Reshaping a minibinder for an Activator of Hsp90 ATPase-like protein

A phenylalanine on one of the target's strands stands out in a site fringed with acidic side chains. The target is an Activator of Hsp90 ATPase-like protein from Rhodobacterales, possibly a single domain of it, and the binder is a helical protein of 94 residues. All structures and outcomes here are computed, and none has been checked by experiment.

Target sequence: MTDTKTLTFSRTLAADPDRVATALTNAAARMEWGTPDADMVVLIDGQPDPAPGVREVSTCGPRDNPYVTVHTDWIEITPSRISYAETLIAEGDAFATSLAIFTLTATGARTDLDATILVASFAGEEALAEVEGGWTHTIESLSQYVA

Starting binder: MSLLEKAREVIRMARESEDPEEVEALLEGAYAYARRASEEDPKSKRQEHLARSIRLEVYVLMRKKGMRPPGVKLSEEEYIALADRYLRRYLARR

The predicted pose of the binder on its target:
Amino acid sequence: MTDTKTLTFSRTLAADPDRVATALTNAAARMEWGTPDADMVVLIDGQPDPAPGVREVSTCGPRDNPYVTVHTDWIEITPSRISYAETLIAEGDAFATSLAIFTLTATGARTDLDATILVASFAGEEALAEVEGGWTHTIESLSQYVA
Amino acid sequence: MSLLEKAREVIRMARESEDPEEVEALLEGAYAYARRASEEDPKSKRQEHLARSIRLEVYVLMRKKGMRPPGVKLSEEEYIALADRYLRRYLARR
């Protein structure tokens, strides 16, 4: 039984790399595309600009009970690479963490996005599967947002 | 009430309950409601995103309370029936 999984995604996005990088790092953008429907919420309060070594604290989940606290620890922010650790906390305990590495390559006016995400679950294999589904949804939402 | 609305309500009830048997029934019911919702409309990405978050909430809560993972002891239908009874009683008081 394994509590870790490496996810990979590849997408050609209908936006230049600067727009994709902004979508991945800008708090207002992330609150908008992070949950594009009324049933879910992403709330990021009073934070410094994203930079290596900076922690962002946010809250997410169903709108009537956003039960997850998220720590996003920025590691790399360059024109071609966005990397961060994302730790999910509920009921006072971390239940999962992910190391996300996004590589952005210009292809004409568009971007080839390659994402490698190492997910660790501290709450079992079933929680791992749900977190994986969440990353899949996240990549699709980003793709739609920048188009 | 939709299945996901029921799920959210019974989770709220479980967070307020001091009765272990009731808490188990409500959390198992919430998980069952959310699984059923995914099965009934597998094409809706919006509904699946919410259902996933609800299933994860139940799993985290049950683990924090020292309970076994959901969906083991009874069938999905049995858990739904049990949770429906608790929810019906709760709503009648309001």

Each round makes substitutions in the reference, the best design so far. Binder positions lie in its third helix unless stated otherwise.

1. The binder's His49 rests against the target's Met40 and His137. Where does H49N belong: stronger binder, weaker binder or no change? No change is predicted, and the reference stays. Asn49 leaves Met40 but hydrogen-bonds to His137, while the binder's Arg52 loses its salt bridge to the target's Glu130. Gains and losses may cancel.

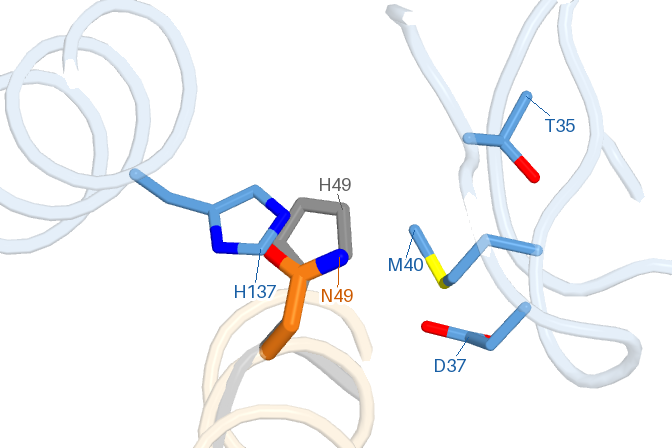
H49N near the target's Met40 and His137, with the old side chain gray, the new one orange and target residues blue. Throughout, dashed lines are the polar contacts of just the one model drawn; the text follows the consensus of the predictions, so the two can differ.

2. The binder's Leu50 lies against the target's Asp39, Met40 and Pro62. Does L50R tend to improve or spoil binding? It is predicted to spoil it badly. Arg50 forms salt bridges with the target's Asp37 and Asp39, but the binder's Arg46 loses its own to Asp39, and neither position 50 nor Ser53 still touches Pro62. The new charge pairs apparently cannot replace leucine's fit.

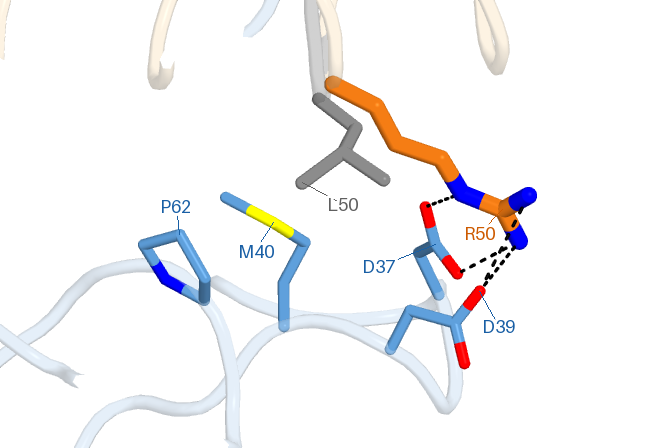
L50R with the target's Asp37, Asp39, Met40 and Pro62.

3. The binder's Arg52 salt-bridges to the target's Glu130 and touches Gly133, while its Leu61 meets the target's Glu91. Is the R52H and L61Y variant a stronger binder than the reference? No, it is predicted to be far weaker. Tyr61 still meets Glu91, and His52 hydrogen-bonds to Glu130 without the salt bridge. Lost charge is a plausible cause, though the substitutions cannot be judged separately.

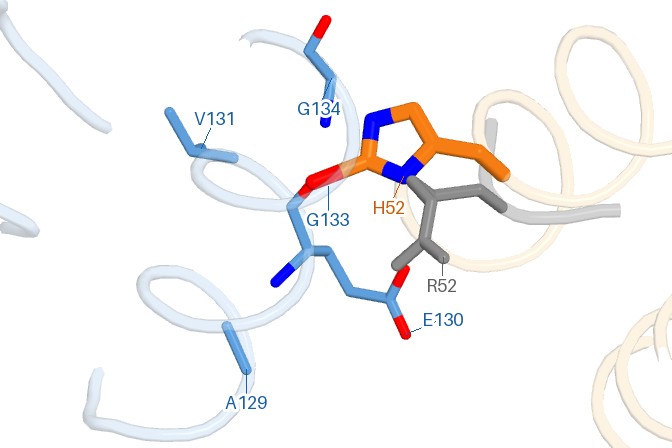
R52H with the target's Glu130 and Gly133.

4. Arg15, in the binder's first helix, forms a salt bridge with the target's Glu91. Could R15Q give a tighter hold? No, the modelled hold is looser. Neutral Gln15 only grazes Glu91, suggesting that arginine's reach and charge both help.

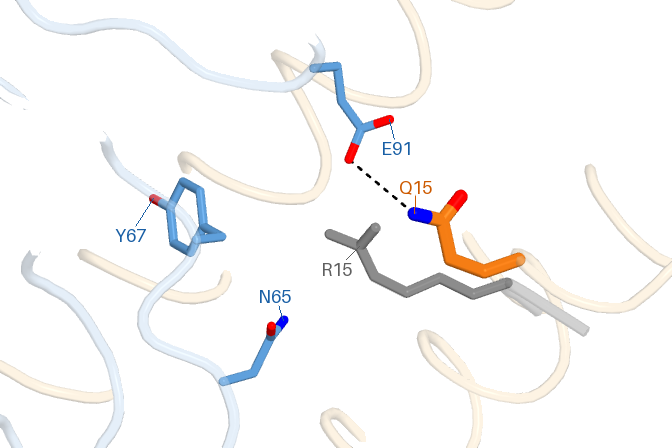
R15Q with the target's Asn65, Tyr67 and Glu91.

5. The binder's Glu57 hydrogen-bonds to the target's Asn65 and, through a backbone bond, to Tyr67, which it also leans on. Does E57M weaken or strengthen the association? The prediction is a large weakening, with no reliable placement of the binder. Methionine lacks the carboxylate that probably secures this target loop.

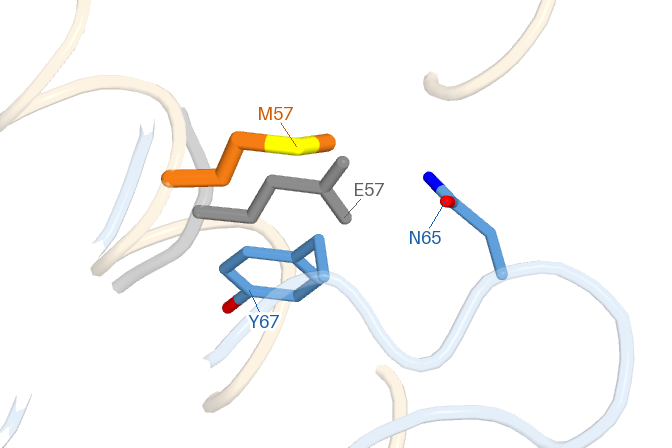
E57M with the target's Asn65 and Tyr67.

6. The binder's Leu56 nestles among the target's Phe95, Ala127 and Glu130. Does L56F count as stronger, weaker or unchanged? Far weaker, in the prediction, and the binding arrangement becomes uncertain. A rigid aromatic ring may be too bulky for this space.

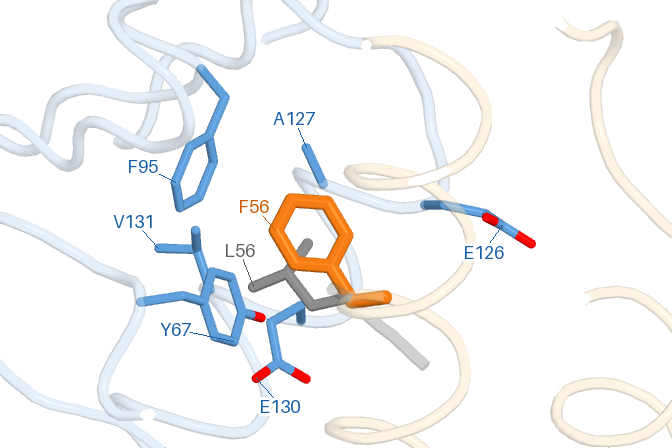
L56F with the target's Phe95, Ala127 and Glu130.

7. Back at the binder's Leu50, which touches the target's Asp39, Met40 and Pro62, does L50I help or harm binding? It is expected to harm it greatly. Ile50 keeps Asp39 and Met40, and the binder's Arg46 gains a salt bridge to the target's Asp37. As with arginine, however, positions 50 and 53 both lose Pro62. Shape seems to matter here, since even leucine's isomer falls short.

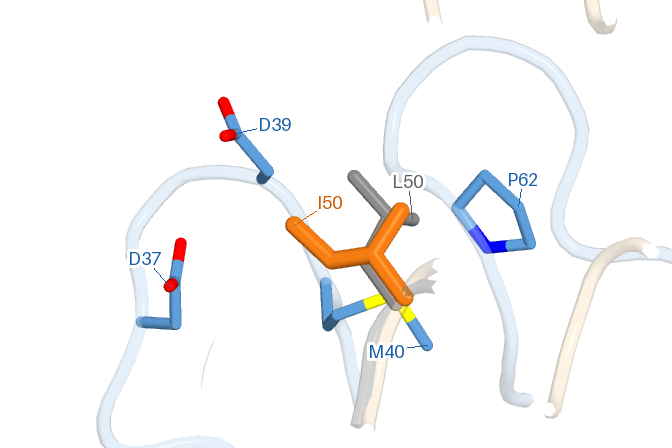
L50I with the target's Asp39, Met40 and Pro62.

8. Arg8, in the binder's first helix, salt-bridges to the target's Asp64. The binder's Ser53 touches the target's Met40 and Pro62 and has a backbone hydrogen bond with Tyr67. Does R8H with S53N bind more strongly than the reference? No, far more weakly by prediction, and without a trustworthy arrangement. Lost charge at 8 or crowding at 53 could each be responsible.

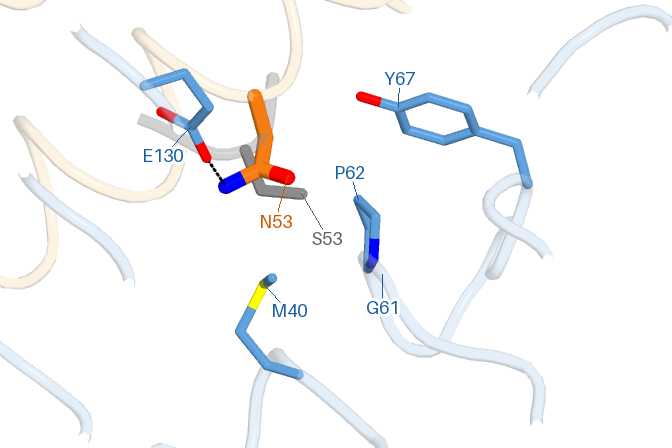
S53N with the target's Met40, Pro62 and Tyr67.

9. The binder's Lys64 hydrogen-bonds to the backbone of the target's Glu91 and salt-bridges to Asp93. Could K64N tighten the grip? No, a looser grip is predicted. Asn64 still touches Glu91 but makes neither bond, probably because it is short and uncharged.

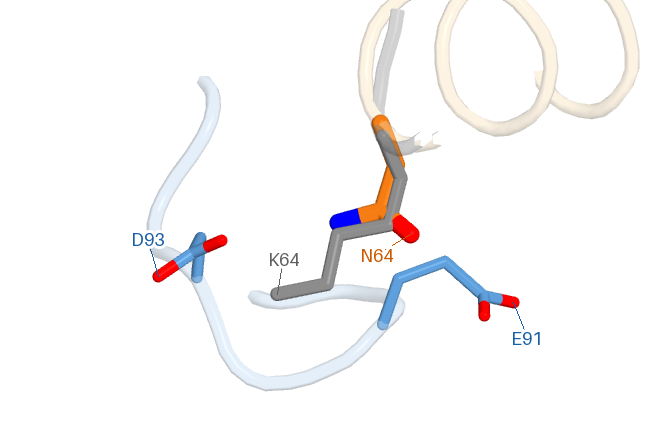
K64N with the target's Glu91 and Asp93.

10. The binder's Arg15 pairs with the target's Glu91. Does R15I strengthen or weaken the association? It weakens the computed association. Ile15 finds no lasting contact with the target, which, like the glutamine result, points to the value of the salt bridge.

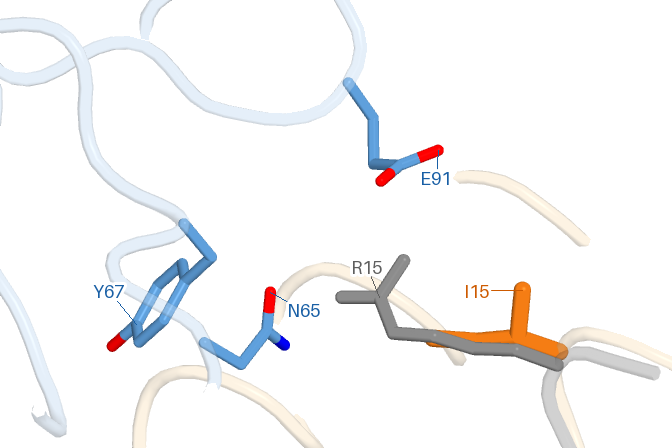
R15I with the target's Asn65, Tyr67 and Glu91.

11. The binder's Arg52 lies along the target helix bearing Glu130 and Gly133. Is R52M stronger, weaker or no different? It is predicted to be much weaker, and the binder cannot be placed with confidence. Methionine offers length without charge, so arginine's polar, positive tip probably matters.

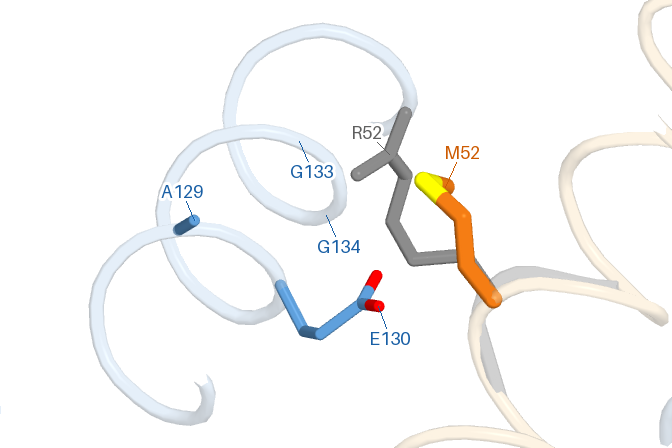
R52M with the target's Glu130, Gly133 and Gly134.

12. The binder's Leu56 contacts the target's Phe95, Ala127 and Glu130. Its Tyr59 touches the target's Ala123, Glu126 and Ala127, hydrogen-bonding to Glu126 and the Ala123 backbone. Does L56A with Y59F improve or impair binding? The pair is predicted to impair it. Ala56 only brushes the target's Tyr67 and Glu130, and Phe59 keeps its neighbours without the hydrogen bonds, although the binder's His49 gains one to the target's His137. The space vacated beside Phe95 may be the cost, but neither substitution is isolated.

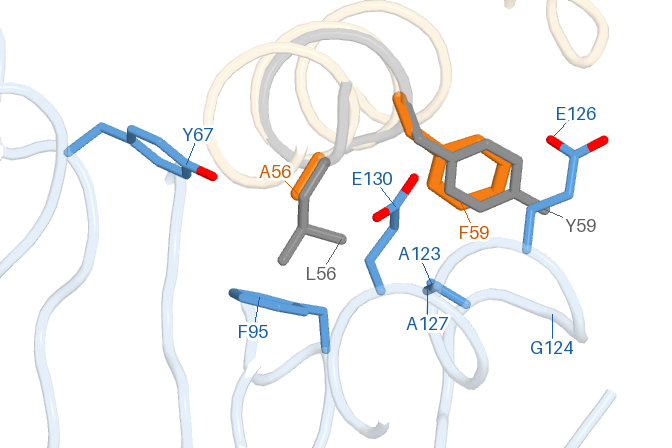
L56A and Y59F with the target's Phe95, Ala123, Glu126, Ala127 and Glu130.

13. The binder's Arg52 pairs with the target's Glu130, and its Leu56 reaches the target's Phe95. Is R52N with L56V a stronger binder than the reference? No, the prediction is far weaker, with no dependable bound structure. Both side chains shorten and one loses its charge, so either could be at fault.

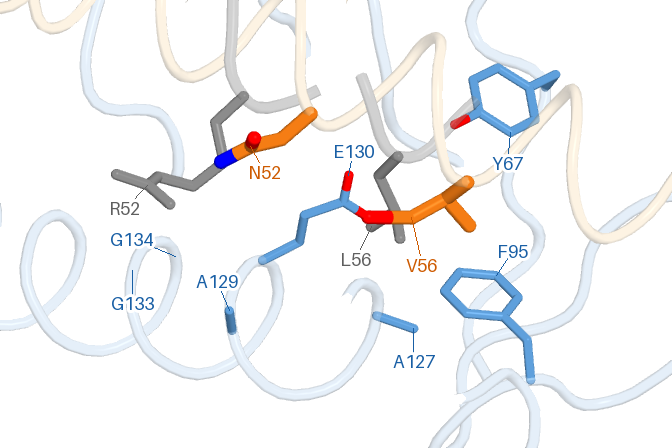
R52N and L56V with the target's Phe95, Ala127, Glu130 and Gly133.

14. The binder's Arg15 and Arg52 salt-bridge to the target's Glu91 and Glu130, respectively. Could R15Y with R52F hold the target more tightly? No, the expected hold is far looser, and its geometry is unresolved. Removing positive charge opposite these glutamates fits the earlier losses, though each substitution's share is unknown.

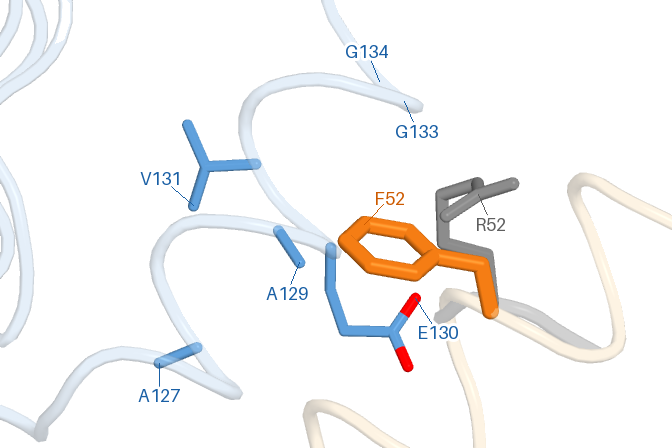
R52F, laid onto the earlier design's pose, with the target's Glu130, Gly133 and Gly134.

15. The binder's Tyr59 lies on the target's Ala123, Glu126 and Ala127, with hydrogen bonds to Ala123 and Glu126. Does Y59I weaken or strengthen the association? It is predicted to strengthen it greatly, and this variant becomes the reference. Ile59 touches Glu126 and Ala127 without hydrogen bonds. Pro69, in a binder loop, now meets Glu126, while the binder's Val60 leaves the target's Ala90. A compact nonpolar side chain may settle against this helix better than a ring does.

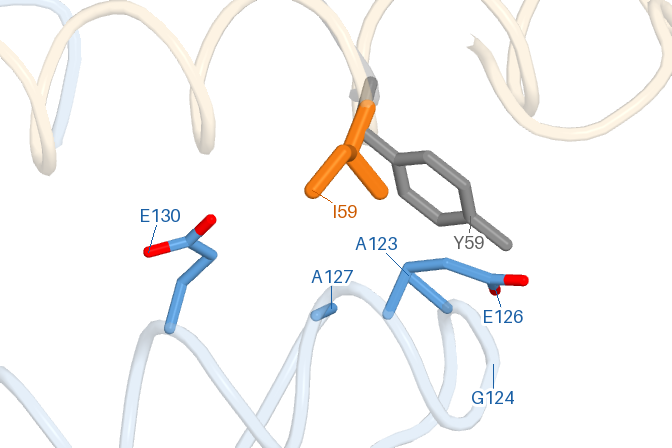
Y59I with the target's Ala123, Glu126 and Ala127.

16. The binder's His49 touches the target's Met40 and His137, while its Ile54 has no consistent target contact. Is H49N with I54Y stronger, weaker or unchanged? Stronger, by prediction, and both substitutions join Y59I in the new reference. Asn49 keeps both neighbours, Tyr54 reaches the target's Pro62, and the binder's Lys45 gains a salt bridge to the target's Glu140. Aromatic rings sit well on proline, and H49N alone was neutral earlier, so Tyr54 is the likelier contributor, although it is never tried alone.

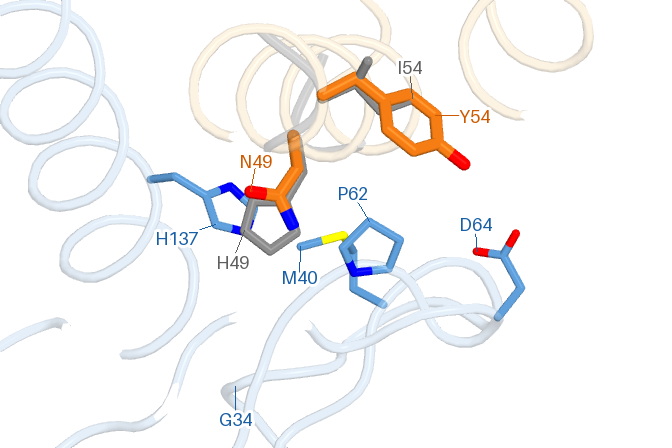
H49N and I54Y with the target's Met40, Pro62 and His137.

17. The binder's Ser53 touches the target's Met40 and Pro62 and shares a backbone hydrogen bond with Tyr67. Does S53G tend to improve or spoil binding? It seems to do neither in the prediction, so the reference stays. Gly53 keeps the backbone bond but loses the other contacts, suggesting that serine's side chain adds little in this design.

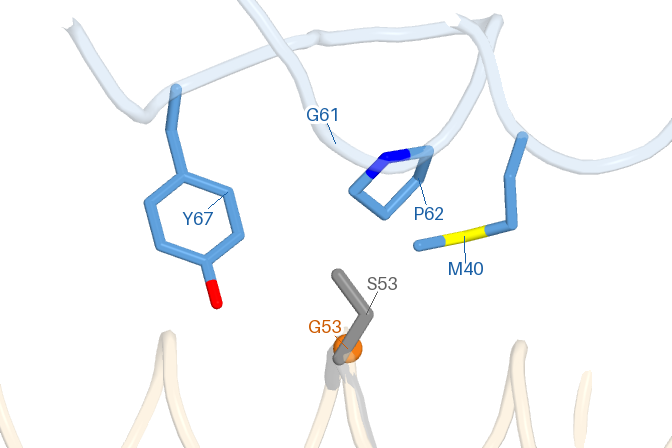
S53G with the target's Met40, Pro62 and Tyr67.

The best design is that of round 16, carrying H49N, I54Y and Y59I. It is predicted to bind far better than the start, with a confidently modelled interface.

Final binder: MSLLEKAREVIRMARESEDPEEVEALLEGAYAYARRASEEDPKSKRQENLARSYRLEVIVLMRKKGMRPPGVKLSEEEYIALADRYLRRYLARR

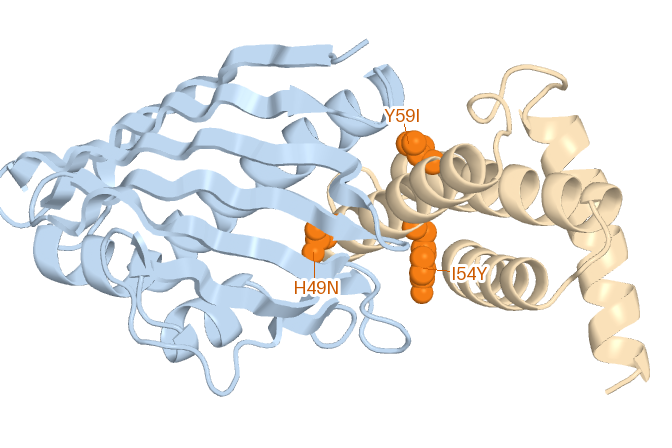
The final complex, with the target pale blue, the binder pale orange and side chains that differ from the start as orange spheres.

What does this target want from a binder? The predictions favor a helix with closely fitted nonpolar side chains: Leu50 against the target's Pro62, Leu56 against Phe95, and Ile59 against Glu126 and Ala127. Tyrosine at binder position 54 probably adds useful cover over Pro62. Around these, they favor the binder's Glu57 bonding to the target's Asn65 and Tyr67, and long positive side chains facing target acids: Arg52 to Glu130, Arg15 to Glu91 and Lys64 to Asp93. Binder position 49 accepts histidine or asparagine, and 53 accepts serine or glycine. The predictions argue against removing those charges, enlarging Leu56, or replacing Leu50 with isoleucine or arginine, even when the change brings a new salt bridge.